The target is the anti-sigma F factor antagonist from an Acholeplasmataceae bacterium. Its modelled binding site is a largely helical surface, with hydrophobic side chains set among polar residues and adjoining loops.

Target sequence: MTLKVEMFIKRHILYTRLMGELDQNSVENLRIRISELIDKYQIRHLVLNFEKLDFMDSSGVGFIIGRYKRIRQDNGEVILCSLNDNIRRIVMLSGLAKICVIKMDEDEVNKYLGVV

Starting nanobody: QVQLVESGGGMVQPGGSLRLSCAASGFTFNVILMSWVRRAPGKGPEWVSTIFLNNGFTSYADSVKGRFTISRDNAKNTLYLQMNSLKPEDTALYYCATLYYPSKNVRIHWGQGTQVTVSS

On the target, the site comprised Ser58, Val61, Gly62, Ile65, Lys69, Asn86, Arg89, Ile90, Leu93, Ser94 and Lys98 in helices, and Phe55, Met56, Asp57 and Gly95 in loops. Numbering is sequential along each chain and follows no antibody scheme. All structures and rankings came from computational prediction, and none from an experiment. Each variant carried mutations in the nanobody and was compared with the parent, the best design up to that point.

Leu33Tyr in CDR1, together with Ile108Val in CDR3, ranked worse than the starting design. Neither nanobody could be placed reliably on the target, so contacts could not explain the difference. The starting design remained the parent.

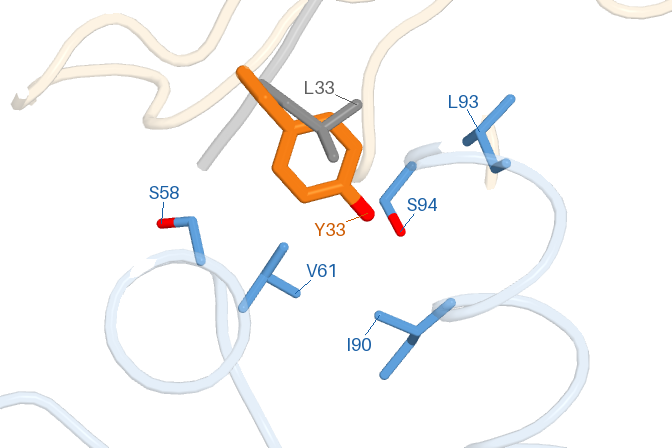
Leu33Tyr near target Val61, Leu93 and Ser94, with the old binder laid onto the new pose (old side chain gray, new one orange, target residues blue). These views use one predicted model apiece and draw its polar contacts as dashes; the text follows the consensus of the predictions, so the two can differ.

The CDR2 pair Phe52Leu and Asn54Gly ranked better and became the parent. The nanobody now took up a well-defined position, with Leu52 against target Val61 and Gly54 just grazing target Ser58. Smaller residues may have let the loop settle against this helix, although the two mutations were not tested separately.

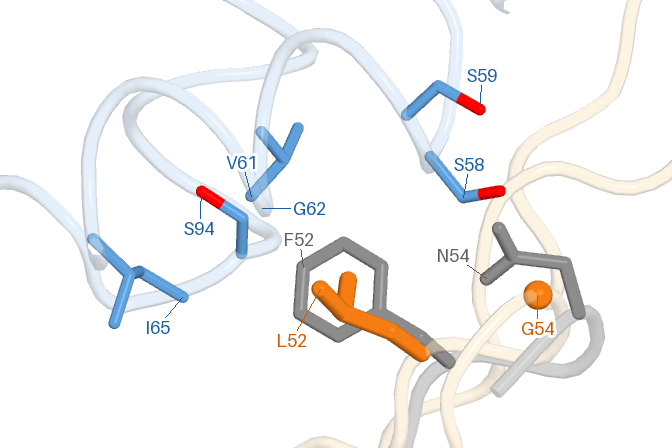
Phe52Leu and Asn54Gly, with target Ser58, Val61, Gly62 and Ile65.

A variant carrying Ile32Pro and Ser35Asp in CDR1 ranked far lower. In the parent, Ile32 lay against target Phe55, Asp57, Ser58 and Ile90, while Ser35 touched target Leu93 and hydrogen-bonded to its backbone. The variant had no dependable placement. Proline restricts the backbone and aspartate is costly to bury beside a leucine, so either could have been responsible.

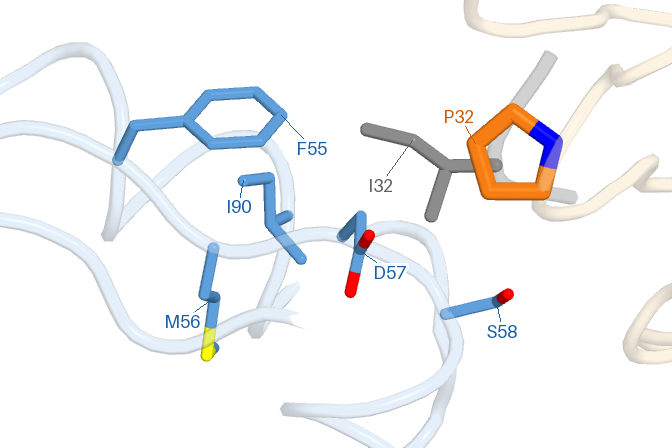
Ile32Pro near target Phe55, Asp57, Ser58 and Ile90, with the variant laid onto the earlier design's pose.

Combining Leu52Ser in CDR2 with Tyr101Met in CDR3 was predicted to destabilize the complex greatly. Leu52 had met target Val61 and Tyr101 had rested on target Phe55, but the variant's position was uncertain. Giving up both a hydrophobic side chain and an aromatic ring plausibly removed too much packing.

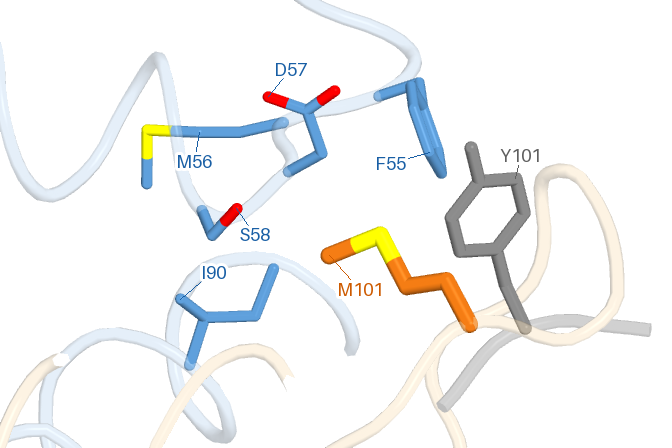
Tyr101Met, with target Phe55, Met56 and Asp57.

Tyr101Ile alone underperformed in silico. With the ring that had contacted target Phe55 gone, the model no longer settled on a binding geometry. A shorter, branched side chain was probably a poor substitute for a flat aromatic face.

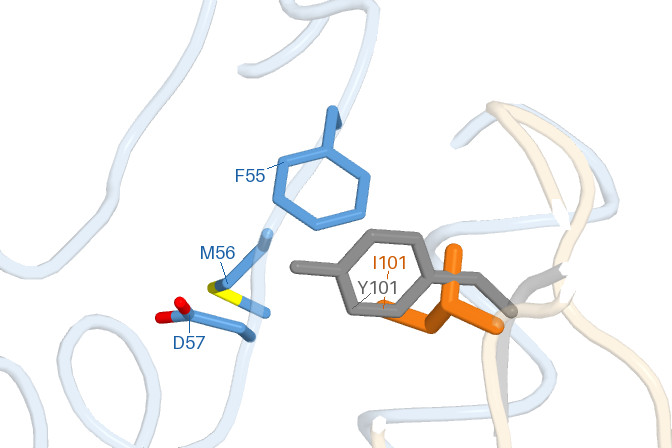
Tyr101Ile beside target Phe55, Met56 and Asp57.

Thr50Ile in CDR2 plus Leu99Trp in CDR3 ranked far worse. Thr50 had hydrogen-bonded to the backbone of target Leu93 and touched Ser94, and Leu99 had sat against target Arg89, Ile90 and Leu93. The variant could not be positioned with confidence. Isoleucine lacks threonine's hydroxyl and tryptophan needs much more room than leucine, but their shares of the loss were unresolved.

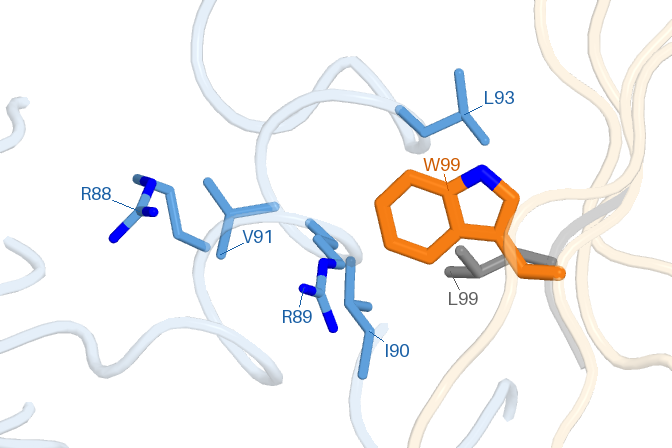
Leu99Trp near target Arg89, Ile90 and Leu93, with the variant laid onto the earlier design's pose.

Asn105Arg in CDR3 outperformed the parent in silico and was carried forward. Both the old and the new residue only brushed target Asn86, so the contacts did not account for the gain.

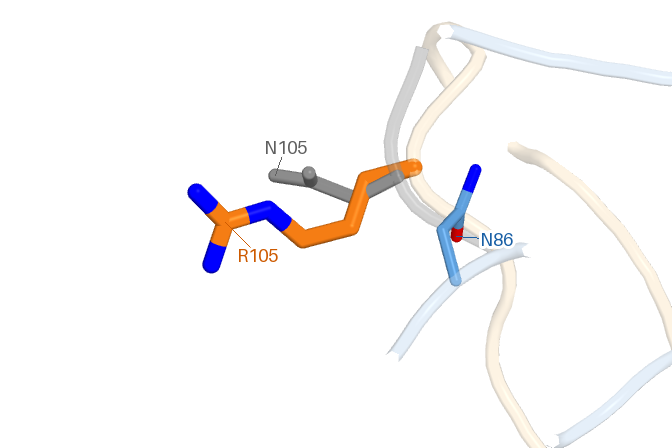
Asn105Arg beside target Asn86.

With Tyr101Trp, the design ranked lower. In this parent, tyrosine contacted target Phe55 and Asp57. Tryptophan kept only Phe55, and binder Val106 lost its own contact with that residue. Being aromatic was apparently not enough, and the larger ring may have disturbed the fit of the neighbouring part of CDR3.

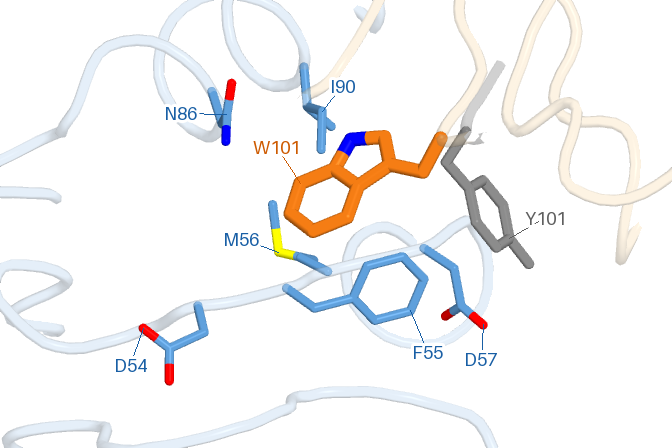
Tyr101Trp, with target Phe55, Met56 and Asp57.

Phe57Glu in CDR2 and Pro102Glu in CDR3 together ranked higher, and both were kept. Glu57 lay against target Ile65 as the phenylalanine had, while position 102 made no lasting target contact before or after. Elsewhere, binder Trp47 reached target Lys98, the Gly54 backbone hydrogen-bonded to target Ser58, and Tyr101 bonded to the backbone of target Met56. Salt bridges from binder Asp62 to target Lys98 and from binder Lys104 to target Glu21 disappeared, as did the contact of Lys104 with target Phe55. The benefit may have come from this wider resettling, and could not be assigned to either mutation.

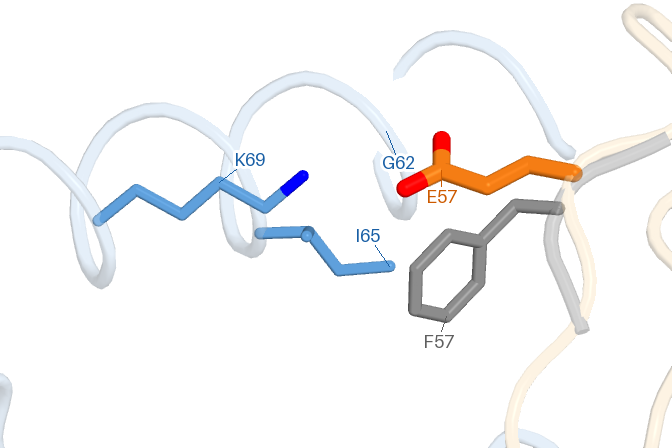
Phe57Glu, with target Gly62, Ile65 and Lys69.

The variant with Leu52Ile and the CDR3 mutation Lys104Asn ranked far worse. Ile52 still met target Val61 and also touched Ser58, and Asn104 preserved the backbone hydrogen bond to target Asn86. These similar contacts offered no clear reason for so large a drop.

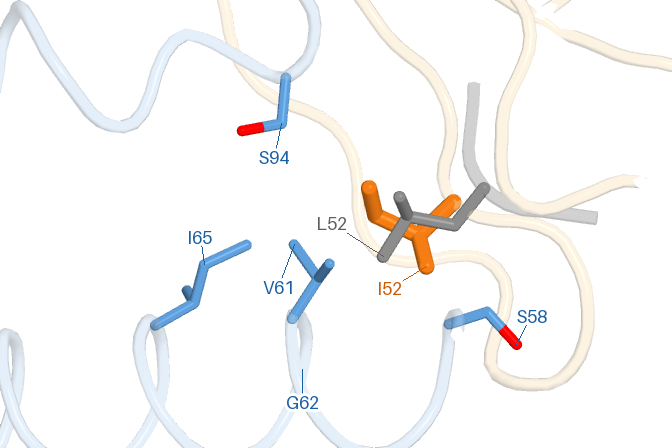
Leu52Ile, with target Ser58, Val61 and Ile65.

Leu33Phe was predicted to destabilize the complex. The ring kept leucine's contacts with target Leu93 and Ser94 and extended to Ile90, but binder Glu57 came away from target Ile65. Extra bulk in CDR1 may have added local packing at the expense of the fit of CDR2.

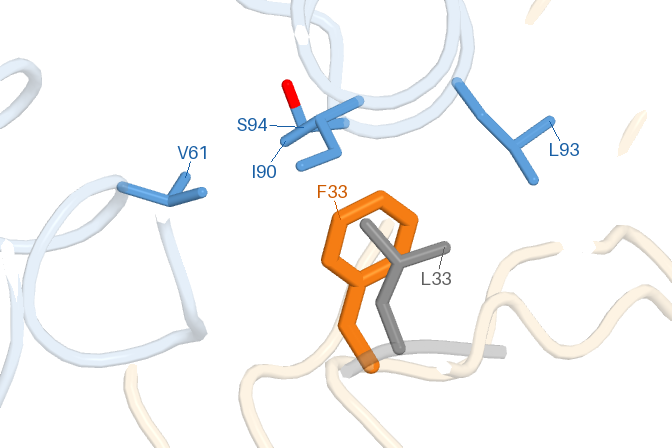
Leu33Phe among target Ile90, Leu93 and Ser94.

Leu99Tyr underperformed by a wide margin in silico. Leucine had contacted target Arg89, Ile90 and Leu93, whereas the tyrosine variant had no reliable placement. There was probably too little room against this helix for a long, rigid side chain.

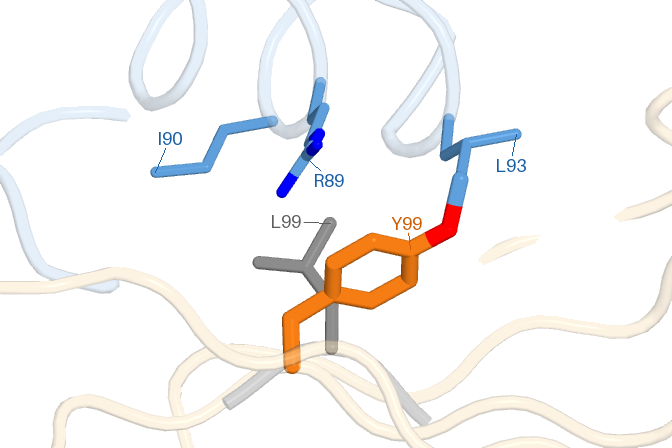
Leu99Tyr, with target Arg89, Ile90 and Leu93.

The Tyr101Leu variant ranked far lower. Leucine still touched target Phe55 but lost the packing against Met56 and the hydrogen bond to its backbone. Binder Ile32 also parted from target Ile90, and Lys104 lost its backbone bond to target Asn86. Hydrophobic contact alone seemed unable to replace tyrosine's combination of ring and hydroxyl.

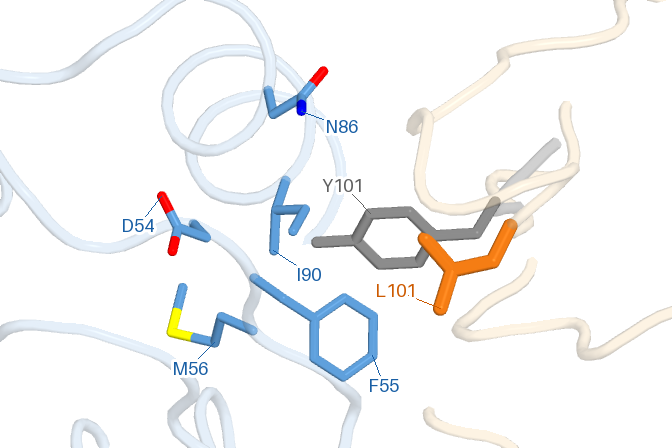
Tyr101Leu, with target Phe55, Met56, Asn86 and Ile90.

Pairing Leu99Phe with Lys104Gln was predicted to destabilize the complex strongly. Gln104 retained the backbone bond to target Asn86, while Phe99 contacted target Ile90, Leu93 and Ser94 but no longer Arg89. Binder Ser35 and Trp47 lost their hydrogen bonds to the target Leu93 backbone, Trp47 and Thr50 gained bonds to that of Ser94, and binder Leu33 moved from target Leu93 to Val61. This suggested that the ring had pushed the interface out of register, though a contribution from Gln104 could not be excluded.

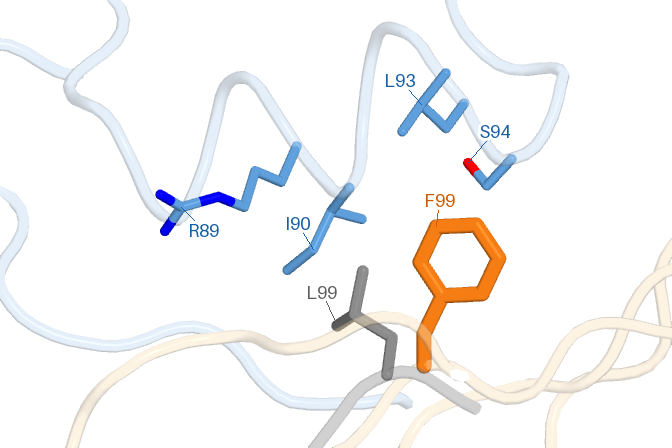
Leu99Phe, with target Arg89, Ile90, Leu93 and Ser94.

Leu99Ala ranked far higher and became the parent. Alanine gave up leucine's packing against target Arg89 and Ile90 and only grazed Leu93. In exchange, binder Ala97 and Trp110 closed onto target Leu93, and Thr50 gained a hydrogen bond to the target Ser94 backbone as binder Ser59 lost its own. A small side chain probably let the helix sit closer to the nanobody, which would also fit the poor rankings of the variants with large rings here.

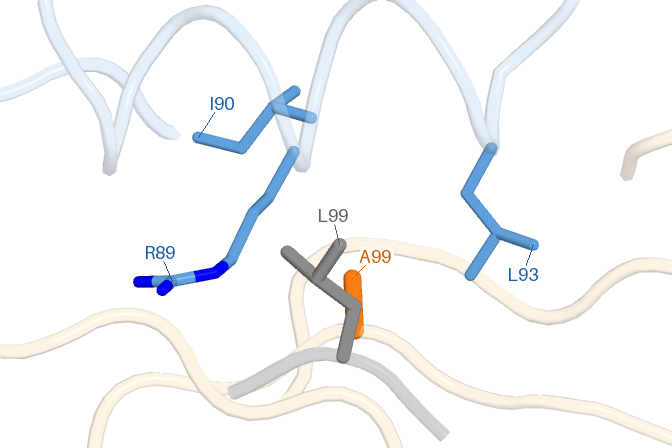
Leu99Ala, with target Arg89, Ile90 and Leu93.

On this parent, Tyr101Val ranked much worse. Valine reached target Phe55 but neither packed against Met56 nor bonded to its backbone. Also lost were the contact of binder Ile32 with target Ile90 and the hydrogen bonds from Thr50 to target Ser94 and from Lys104 to target Asn86. As with leucine, the spread of the losses suggested that tyrosine helped to seat the whole interface.

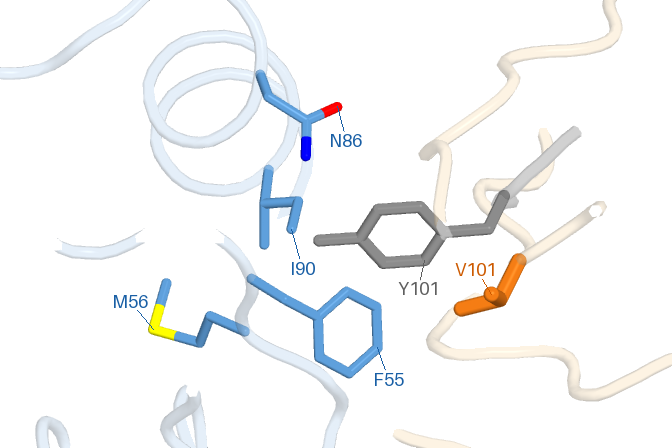
Tyr101Val, with target Phe55, Met56, Asn86 and Ile90.

Val106Ile in CDR3 underperformed heavily in silico. Valine had nestled against target Asn86, Arg89 and Ile90, with its backbone hydrogen-bonded to Asn86 and Arg89. Isoleucine kept only the packing with Asn86 and Ile90, and the bonds from binder Thr50 to target Ser94 and from Lys104 to target Asn86 also vanished. One added carbon may have been enough to lift the loop away from the helix.

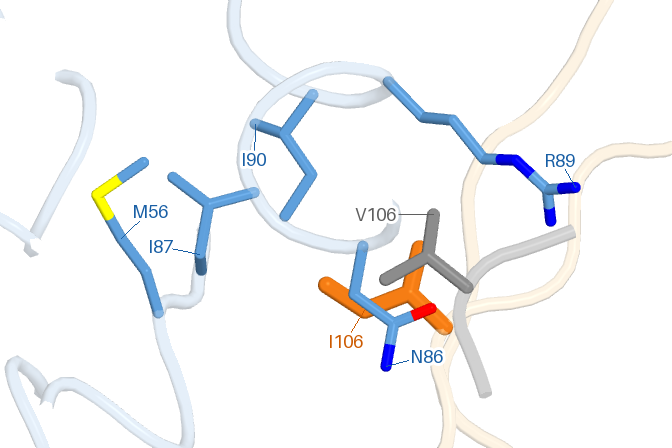
Val106Ile, with target Asn86, Arg89 and Ile90.

Arg105Asp left the ranking essentially unchanged and was not kept. Aspartate, like arginine, made only glancing contact with target Asn86. The tolerance of a charge reversal argued against positive charge as the reason for the earlier gain at this position.

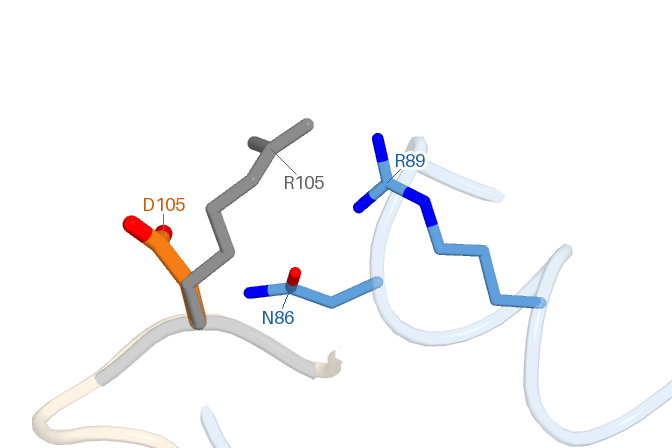
Arg105Asp near target Asn86 and Arg89.

Ser59Thr in the binder's CDR2 ranked about level with the parent, which was retained. Serine had scarcely reached target Ser94, and threonine instead leaned on target Ile65. The new contact brought no evident predicted benefit.

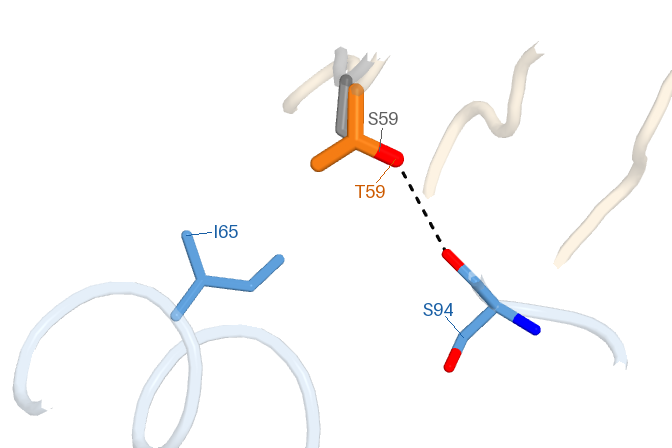
Ser59Thr, with target Ile65 and Ser94.

The best design overall was the Leu99Ala variant, which also carried Phe52Leu, Asn54Gly, Phe57Glu, Pro102Glu and Asn105Arg. It ranked far better than the starting nanobody, and its interface was predicted with confidence.

Final sequence: QVQLVESGGGMVQPGGSLRLSCAASGFTFNVILMSWVRRAPGKGPEWVSTILLGNGETSYADSVKGRFTISRDNAKNTLYLQMNSLKPEDTALYYCATAYYESKRVRIHWGQGTQVTVSS

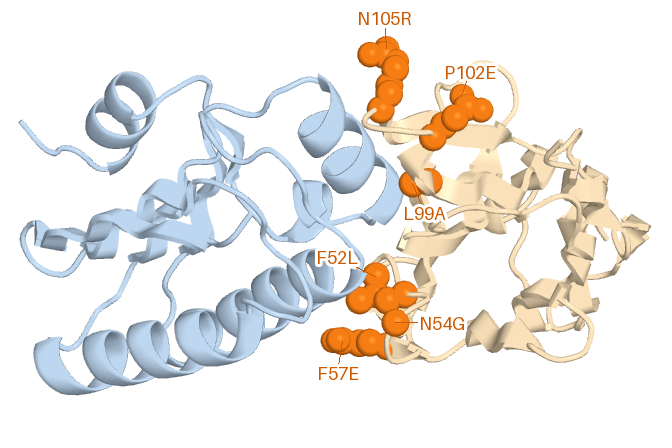
The whole final complex, with the target in pale blue, the binder in pale orange and the side chains that differ from the start as orange spheres.

The predictions favored a binder that surrounded target Leu93 while leaving it room. Binder Leu33, Ser35, Ala97, Ile108 and Trp110 packed around that residue, and Ser35, Trp47 and Thr50 supplied hydrogen bonds to its backbone. Position 99 did best as a small alanine. Along the same helix, the preferred residue at 106 was valine, with the CDR3 backbone bonding to target Asn86 and Arg89.

Across the site, the predictions favored tyrosine at 101, against target Phe55 and Met56, over every replacement tried. Binder Ile32 provided aliphatic packing against target Asp57, Ser58 and Ile90. The best CDR2 had leucine at 52 against target Val61, glycine at 54 beside target Ser58, and glutamate at 57, which in the final model lay along target Ile65 and formed a salt bridge with Lys69. Those CDR2 residues all arrived in paired mutations, so their individual worth was less certain. Binder positions 59 and 105 tolerated the changes tried.

The changes to avoid, by these predictions, were aromatic bulk at binder positions 33 and 99, even a slightly larger side chain at 106, and loss of the tyrosine at 101. Proline at 32, aspartate at 35, isoleucine at 50 or 52, serine at 52 and replacements of Lys104 also warranted caution, though each was seen only alongside another mutation.